# Tuning a nanobody against an acyl carrier protein

The target is an acyl carrier protein from Actinomycetes, or possibly one domain of it.

Target sequence: MSKLMTIDELRGILVSCAGGEEIAELHGDIADTSLTALGYDSLALMETAARLKVDHGVVIPDEQIIEVSTLGELLSLVNDRITV

Starting nanobody, numbered sequentially like the target: QVQLVESGGGLVQAGGSLRLSCAASGNLKYVYAVGWYRQTPGSQRELVATIRLVAKKFAGNTNYVDSVKGRFTISGDNAKNTVYLQMSSLKPEDTAVYYCNLRRENIDTGDLNDYWGQGTQVTVSS

Here is the predicted structure of the unmutated complex.
């Protein structure tokens, strides 16, 4: 049975695509954390979208992925494309 | 914890219309979908309509059971944390208790958790 992607799985993909380190210590809800505050710009998000398509079969149009601003919003887009 | 309060049910003649409301409160983070189910005595709850939330907005996909397509419309008002079911061309077969359902995502496990309201009776007389 398929499960939705977790926030930690998405963070792992972002780190892999951006070539960065694991996320620094966060205060409050990690899902509300700004993607730009985590160091991810639009190029990194588009590369993450490409990885999601190739490795996970998840297709998110570029125009949707560049409009999200938080990790939780990105997770919501990914999970809208996963059949459960 | 999530609280769901349904309203708008009642008695209506066949061919008439009703609008159900489901007001949500409590911890509303990571809502995946909200929907309406209905149940008659002796039967299991039947899906009526759902609406997905994408990035915290009711702009996601809607889904309807075939028997209500073209007659019922689900919609949401983000500012009021409320989901509506507009029911038109009502038939006696639509008589049931209607329940609001909210599915919250557990972002740490990928599981969905269901929350239910207490239900509102809709009775359609011929």
């Amino acid at each position: 049975m398929s499960k939705l992607m977790t926030i930690d799985e998405l963070r792992g993909i972002l780190v892999s695509c951006a070539g960065g380190e694991e996320i620094a210590e966060l205060h409050g809800d990690i899902a509300d954390t700004s993607l730009t505050a985590l160091g991810y710009d639009s190029l990194a998000l588009m590369e993450t979208a490409a990885r999601l398509k190739v490795d996970h079969g998840v297709v998110i149009p570029d125009e949707q992925i560049i409009e999200v601003s938080t990790l939780g919003e990105l997770l919501s887009l990914v999970n809208d494309r996963i059949t459960v | 914890q999530v609280q769901l309060v349904e309203s708008g049910g009642g008695l209506v003649q066949a061919g008439g219309s009703l609008r159900l409301s489901c007001a949500a409160s409590g911890n509303l983070k990571y809502v995946y979908a909200v929907g309406w189910y209905r149940q008659t005595p002796g039967s299991q709850r039947e899906l009526v309509a759902t609406i997905r939330l994408v990035a915290k907005k009711f702009a996601g996909n809607t889904n309807y059971v075939d028997s209500v397509k073209g007659r019922f419309t689900i919609s949401g008002d983000n500012a009021k944390n409320t989901v509506y079911l507009q029911m038109s061309s009502l038939k006696p077969e639509d008589t049931a208790v209607y329940y609001c359902n909210l599915r919250r995502e557990n972002i740490d496990t990928g599981d969905l958790n269901d929350y239910w309201g207490q239900g509102t009776q809709v009775t359609v007389s011929s």

Every structure and effect described here is predicted by computer rather than measured.

## The CDR3 and CDR2 loops

Q: Does the D108Y candidate improve predicted binding to the target?

A: Yes, it is an improvement and is carried forward. In the binder's CDR3, D108 only grazes target T6 and I7, whereas Y108 rests against I7. An aromatic ring probably covers this nonpolar side chain better than a small, charged aspartate can.

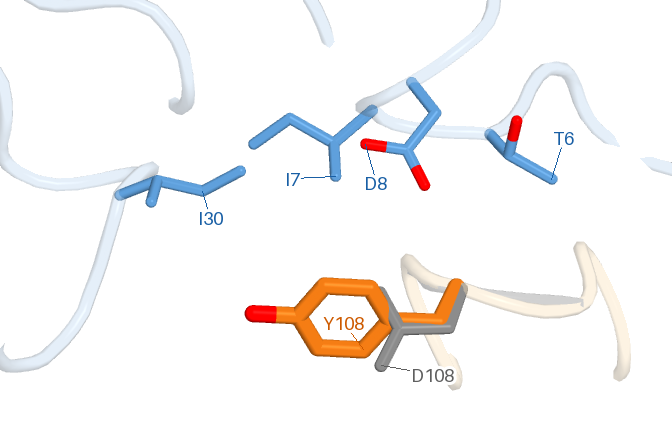
D108Y near target T6, I7, D8 and I30, with the old side chain gray, the new one orange and target residues blue. Throughout, dashed lines are the polar contacts of just the one model drawn; a bond that most other predictions lack is treated as absent in the text.

Q: Is the predicted effect of R52I on affinity enhancing, neutral or detrimental?

A: Detrimental, so R52 stays. This CDR2 arginine lies against target D80 and forms a salt bridge with it. Isoleucine still touches D80 but cannot pair with its charge, which likely explains the decline. A new contact between binder Y32 and target N79 does not compensate.

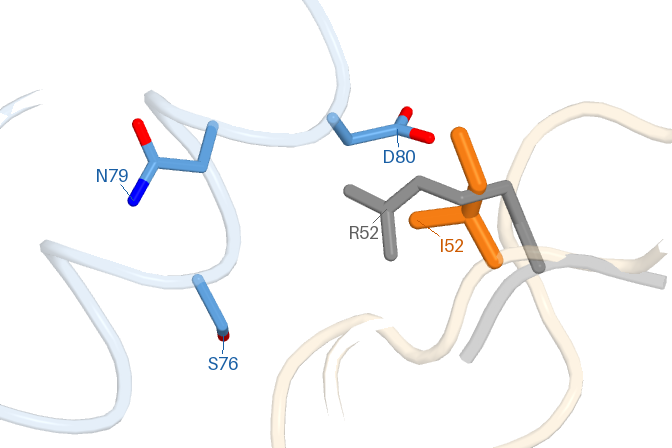
R52I beside target S76, N79 and D80.

Q: How does L53N/Y108W/G110L fare in the prediction, compared with the best design so far?

A: It fares far worse and is dropped. Before the swaps, CDR2's L53 brushes target S76, while in CDR3, Y108 lies on target I7 and G110 makes a backbone hydrogen bond with target L4. Afterwards, the model finds no reliable placement for the binder. This candidate alone cannot show which swap is responsible.

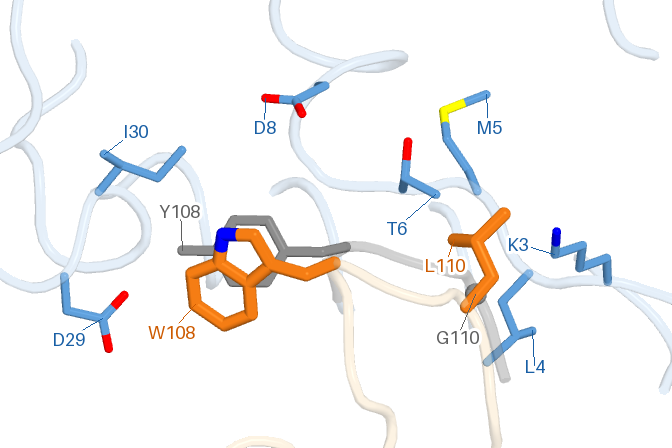
Y108W/G110L laid onto the earlier design's pose, near target K3, L4, T6, D29 and I30.

Q: Does G110L by itself improve predicted binding?

A: No, it is a large regression, and glycine stays. Again the binder has no trustworthy position, so this swap is enough to account for the previous result. Binder G110 bonds backbone to backbone with target L4, and such a close approach may leave too little room for a bulky, branched side chain.

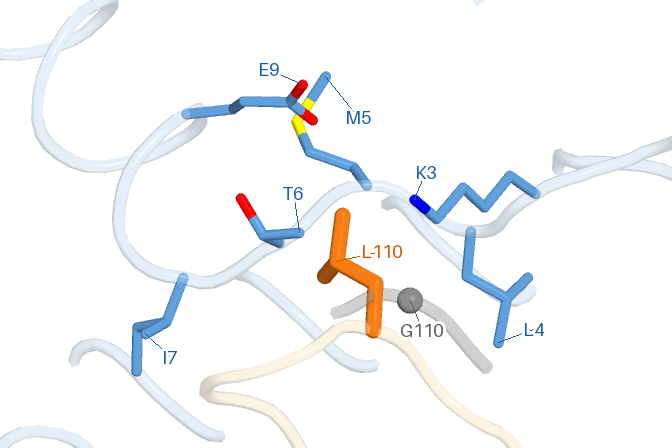
G110L laid onto the earlier design's pose, near target K3, L4, M5, T6 and E9.

Q: How would you classify the predicted effect of L53N/K56R/E105V on affinity?

A: Enhancing, and all three swaps are carried forward. In CDR3, V105 keeps the glutamate's contact with target L4 but gives up its hydrogen bond to N79. In CDR2, position 53 trades a faint touch on target S76 for one on D80, and position 56 loses its slight contact with target D32.

Elsewhere, binder Y32 gains contact with target N79 and a hydrogen bond to the I82 backbone. Binder Y30 moves from target A31 to G72, and binder V54 and A55 lose links to target L77 and S76, respectively. Valine plausibly suits the greasy L4 better than glutamate does, but no single swap can take the credit.

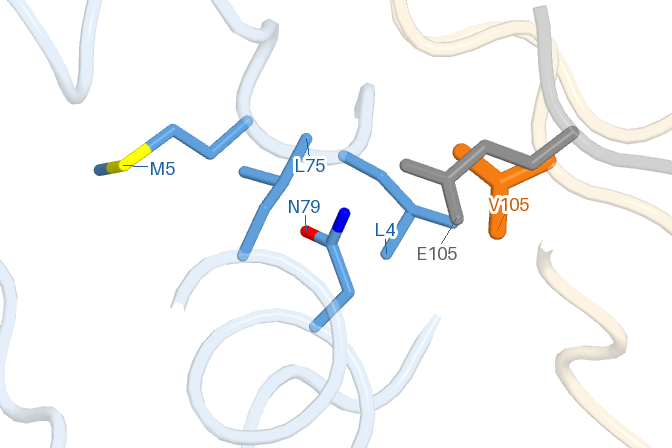
E105V among target L4, M5, L75 and N79.

## CDR1 and CDR3 position 107

Q: How is Y32L predicted to fare against the best design so far?

A: It fares worse, so tyrosine stays. From CDR1, Y32 touches target L4, N79 and V84 and hydrogen-bonds to the I82 backbone. Leucine sits against target N79, D80 and T83 instead, and binder R52 loses its hydrogen bond to the D80 backbone. The site seems to favor tyrosine's combination of a long nonpolar face and a polar tip.

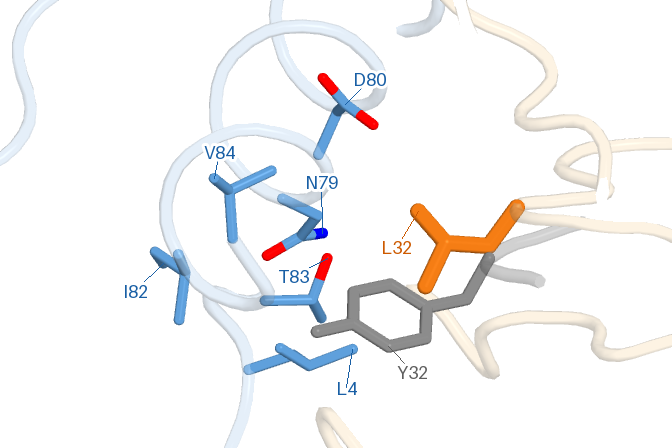
Y32L with target L4, N79, D80, I82, T83 and V84.

Q: Is I107Y an improvement in predicted binding?

A: No, it is a large regression and is set aside. Binder I107 nestles against target I7 and L75 and shares a backbone hydrogen bond with I7. Tyrosine keeps that bond and the L75 contact, but its ring leaves I7 for target A31 and G72.

Binder V54 and A55 regain their earlier links, while Y30 loses target G72 and Y32 loses target N79 and I82. The ring may be too large for this spot, shifting the whole binder.

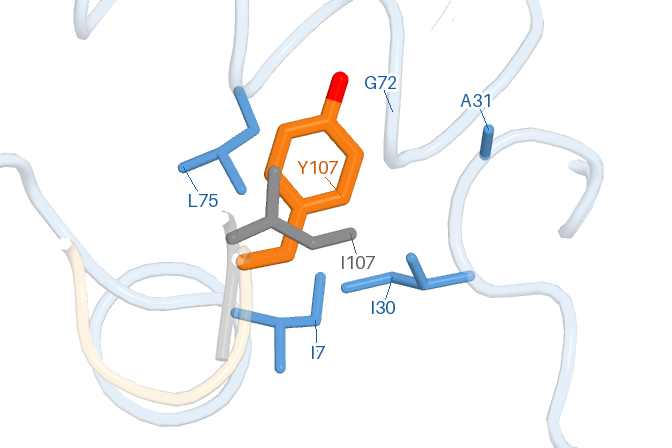
I107Y among target I7, I30, A31, G72 and L75.

Q: Is K29M predicted to be enhancing, neutral or detrimental for affinity?

A: Neutral, and the best design so far is unchanged. CDR1's K29 forms a salt bridge with target D32, while methionine makes no lasting contact. Binder N53 settles against target D80, and binder A55 leaves L77. The salt bridge appears dispensable, perhaps because charge pairs exposed to water often contribute little.

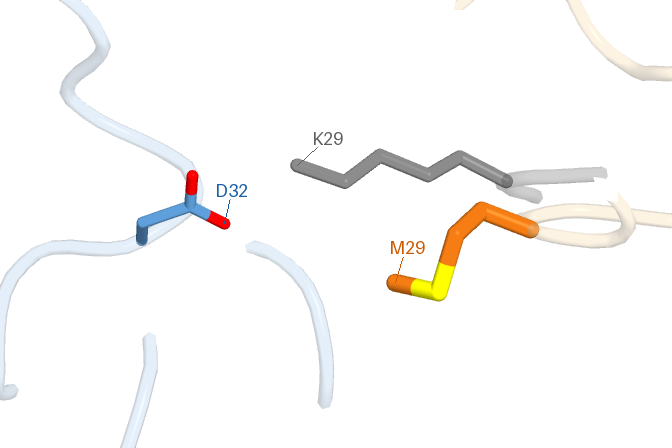
K29M near target D32.

Q: How does I107L compare with the best design so far in the prediction?

A: It fares worse, and isoleucine stays. Leucine preserves the backbone bond to target I7 and the contact with L75 but, like tyrosine, no longer presses on I7. Binder Y108 picks up target I30, while binder Y32 loses target N79 and binder D111 loses its salt bridge with target K3. Leucine and isoleucine are the same size, so the position of the branch probably matters here.

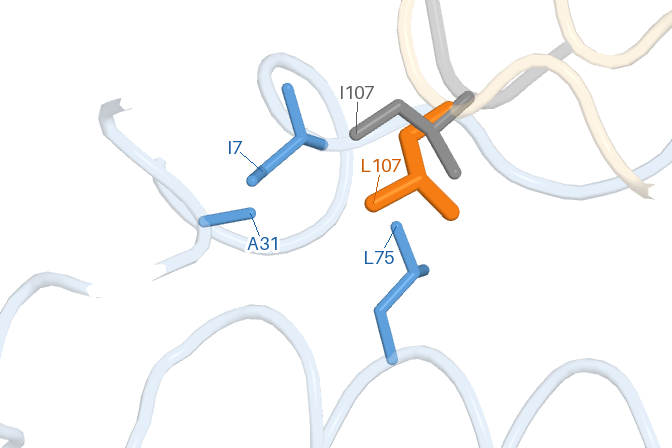
I107L with target I7, A31 and L75.

## CDR3 along the target's N-terminal stretch

Q: Does L112W improve predicted binding to the target?

A: No, it is a large regression and is not kept. Both leucine and tryptophan at this CDR3 position touch target L4 and V84, and the only loss is between binder A55 and target L77. The contacts do not explain so large a drop, though the double ring may fit poorly.

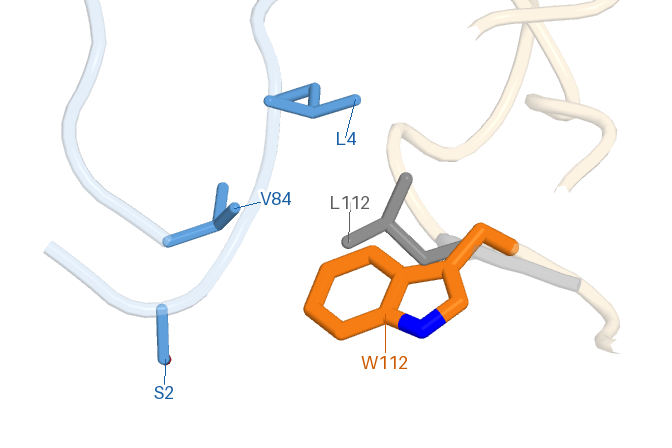
L112W beside target S2, L4 and V84.

Q: Is the expected effect of L112F on affinity enhancing, neutral or detrimental?

A: Detrimental, though less so than tryptophan, and L112 stays. Phenylalanine also touches target L4 and V84. Binder T109 gains a backbone hydrogen bond to target K3, but binder Y108 loses a hydrogen bond to target D29, and binder D111 loses its salt bridge with K3. The penalty grows with side-chain size, suggesting a space better suited to leucine.

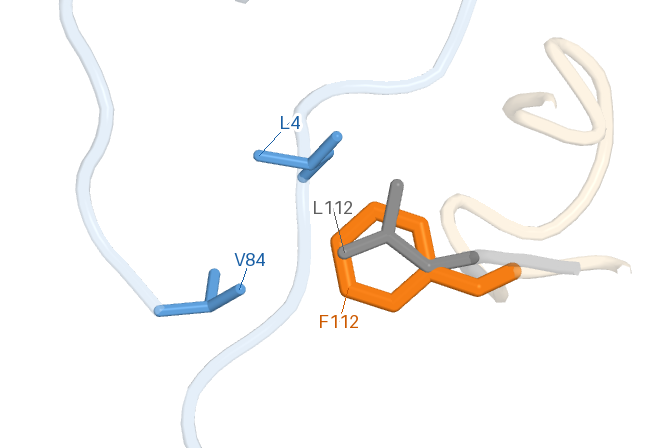
L112F beside target L4 and V84.

Q: How is G110K predicted to fare against the best design so far?

A: It fares worse, so glycine remains. Lysine lies along target L4 and T6 and forms a salt bridge with E9, but the backbone bond to L4 disappears. Binder Y32, A55 and D111 also lose their links to target N79, L77 and K3, respectively. A flexible lysine may be easier to accommodate than leucine while still disturbing the fit.

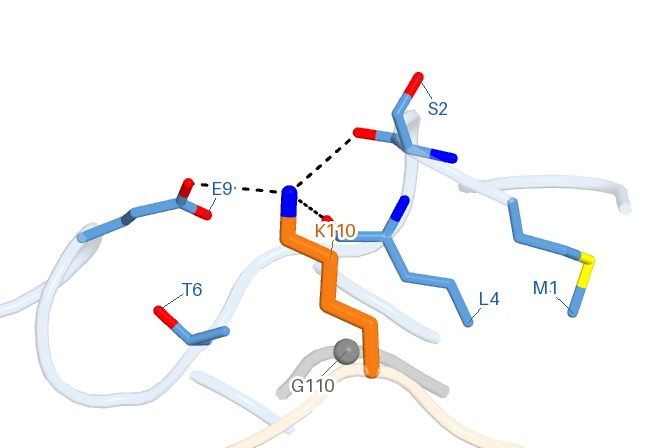
G110K near target M1, S2, L4, T6 and E9.

Q: Does the N113D candidate represent an improvement in predicted binding?

A: Yes, and it is carried forward. Neither asparagine nor aspartate at this CDR3 position touches the target consistently, and binder Y32 and A55 lose their contacts with target N79 and L77. The contacts do not explain the gain. An indirect effect on the loop's shape is one possibility.

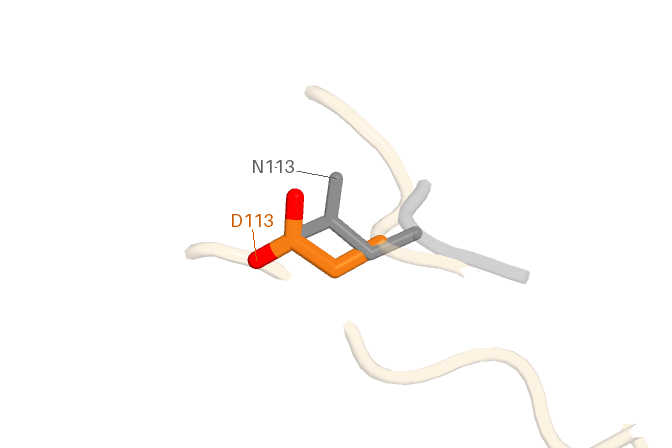
N113D, with no target residue close enough to be drawn.

## CDR3 and the neighboring loops

Q: How would you classify the predicted effect of Y32F/R103K/Y108F on affinity?

A: Strongly detrimental, and none of the swaps is kept. Binder F32 still touches target L4 and V84, and F108 still touches target I7. Without the hydroxyls, however, position 32 loses hydrogen bonds to the target's I82 and V84 backbone, and position 108 loses its bond to target D29. CDR3 position 103 has no stable contact either way. The missing bonds are a likely cause, although the swaps are not tested separately.

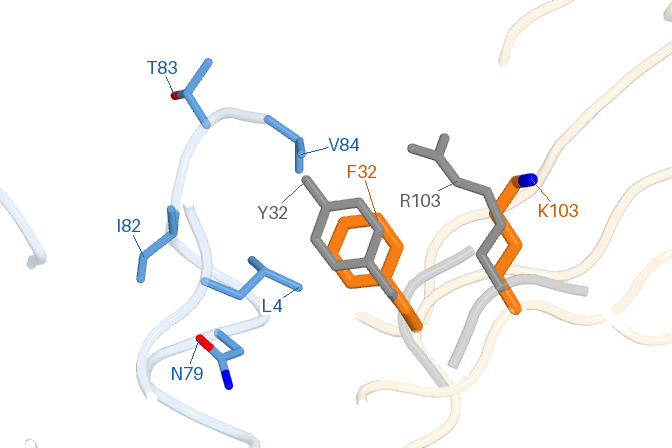
Y32F/R103K with target L4, N79, I82, T83 and V84.

Q: How does G110A fare in the prediction, compared with the best design so far?

A: It fares about equally, and glycine is retained. Alanine replaces the backbone bond to target L4 with simple contact, and binder D111 loses its salt bridge with target K3. Neither bond therefore seems essential. Taken with leucine and lysine, this suggests that position 110 mainly needs to be small.

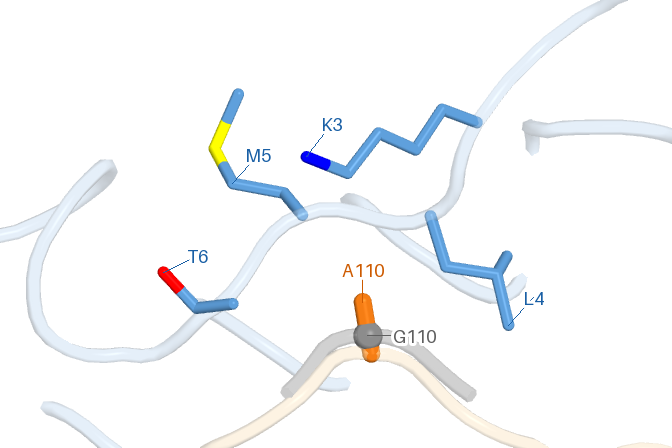
G110A beside target K3, L4, M5 and T6.

Q: Does V105P/I107L/Y108N improve predicted binding?

A: No, it is a large regression and is dropped. In CDR3, P105 only skims target L4, and L107 holds on to target I7 but loses L75. N108 merely grazes target T6 and I7, with no bond to D29.

Binder Y30 gains hydrogen bonds to target A31 and D32, but binder Y32 and R52 lose theirs to the target backbone. Thinner nonpolar contact probably contributes. I107L is already unfavorable alone, and the share of the other swaps is unknown.

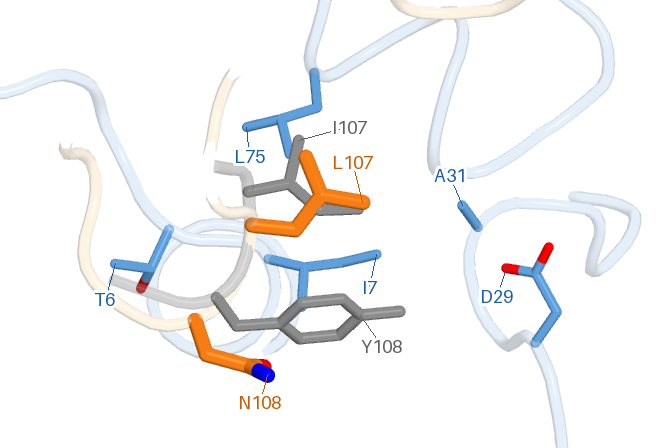
I107L/Y108N near target T6, I7, D29, A31 and L75.

Q: Is N53R/I107L/T109A predicted to be enhancing, neutral or detrimental for affinity?

A: Detrimental, so the best design so far stands. In CDR2, R53 only brushes target D80, as asparagine does. In CDR3, L107 again loses side-chain contact with target I7, and A109 lacks the threonine's backbone hydrogen bond to target K3.

Binder Y30 and V54 gain contacts with target S76 and D80, but binder Y32 loses target L4 and I82, and binder D111 loses K3. I107L could account for the decline by itself, so the other two swaps remain unjudged.

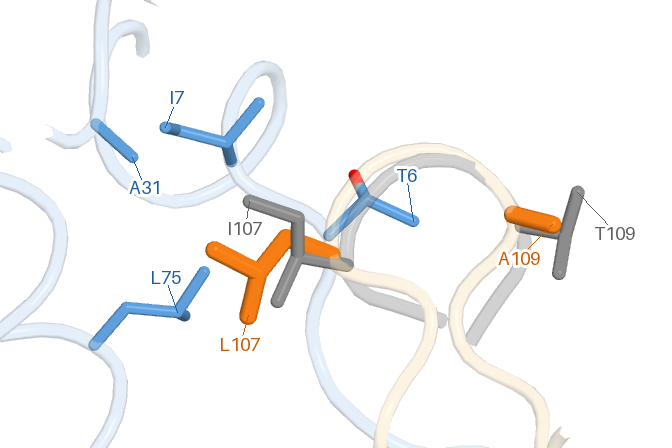
I107L/T109A near target T6, I7, A31 and L75.

## What this target wants from a binder

The best design overall carries L53N/K56R/E105V/D108Y/N113D. It is predicted to bind far better than the starting nanobody, with moderate confidence in the modelled interface.

Final sequence: QVQLVESGGGLVQAGGSLRLSCAASGNLKYVYAVGWYRQTPGSQRELVATIRNVARKFAGNTNYVDSVKGRFTISGDNAKNTVYLQMSSLKPEDTAVYYCNLRRVNIYTGDLDDYWGQGTQVTVSS

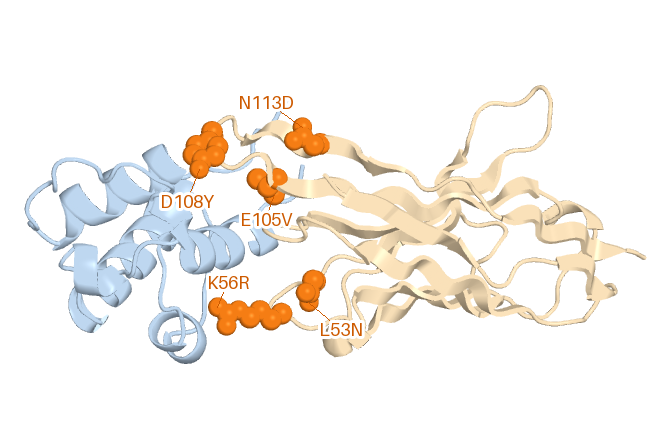
The whole final complex, with the target pale blue, the binder pale orange and the side chains that differ from the start as orange spheres.

The predictions favor a binder that lays CDR3 along the target's N-terminal stretch and covers its nonpolar residues with closely fitted side chains. Binder I107 covers target I7 and L75, Y108 adds a ring against I7, and L112 spans target L4 and V84. Binder V105 also sits on L4, though its benefit is not isolated. Position 110 does best with glycine or alanine.

Around this core, the predictions favor tyrosine at binder position 32, bonding to the target's I82 and V84 backbone, and arginine at 52, facing target D80. Aspartate is preferred at 113 for reasons the contacts do not reveal, while the salt bridge from binder K29 looks optional.

The changes to avoid, according to the predictions, are large side chains at binder position 110, aromatic rings at 107 or 112, and leucine at 32 or 107. Replacing R52 with isoleucine is also unfavorable, and removing the hydroxyls of Y32 and Y108 looks risky.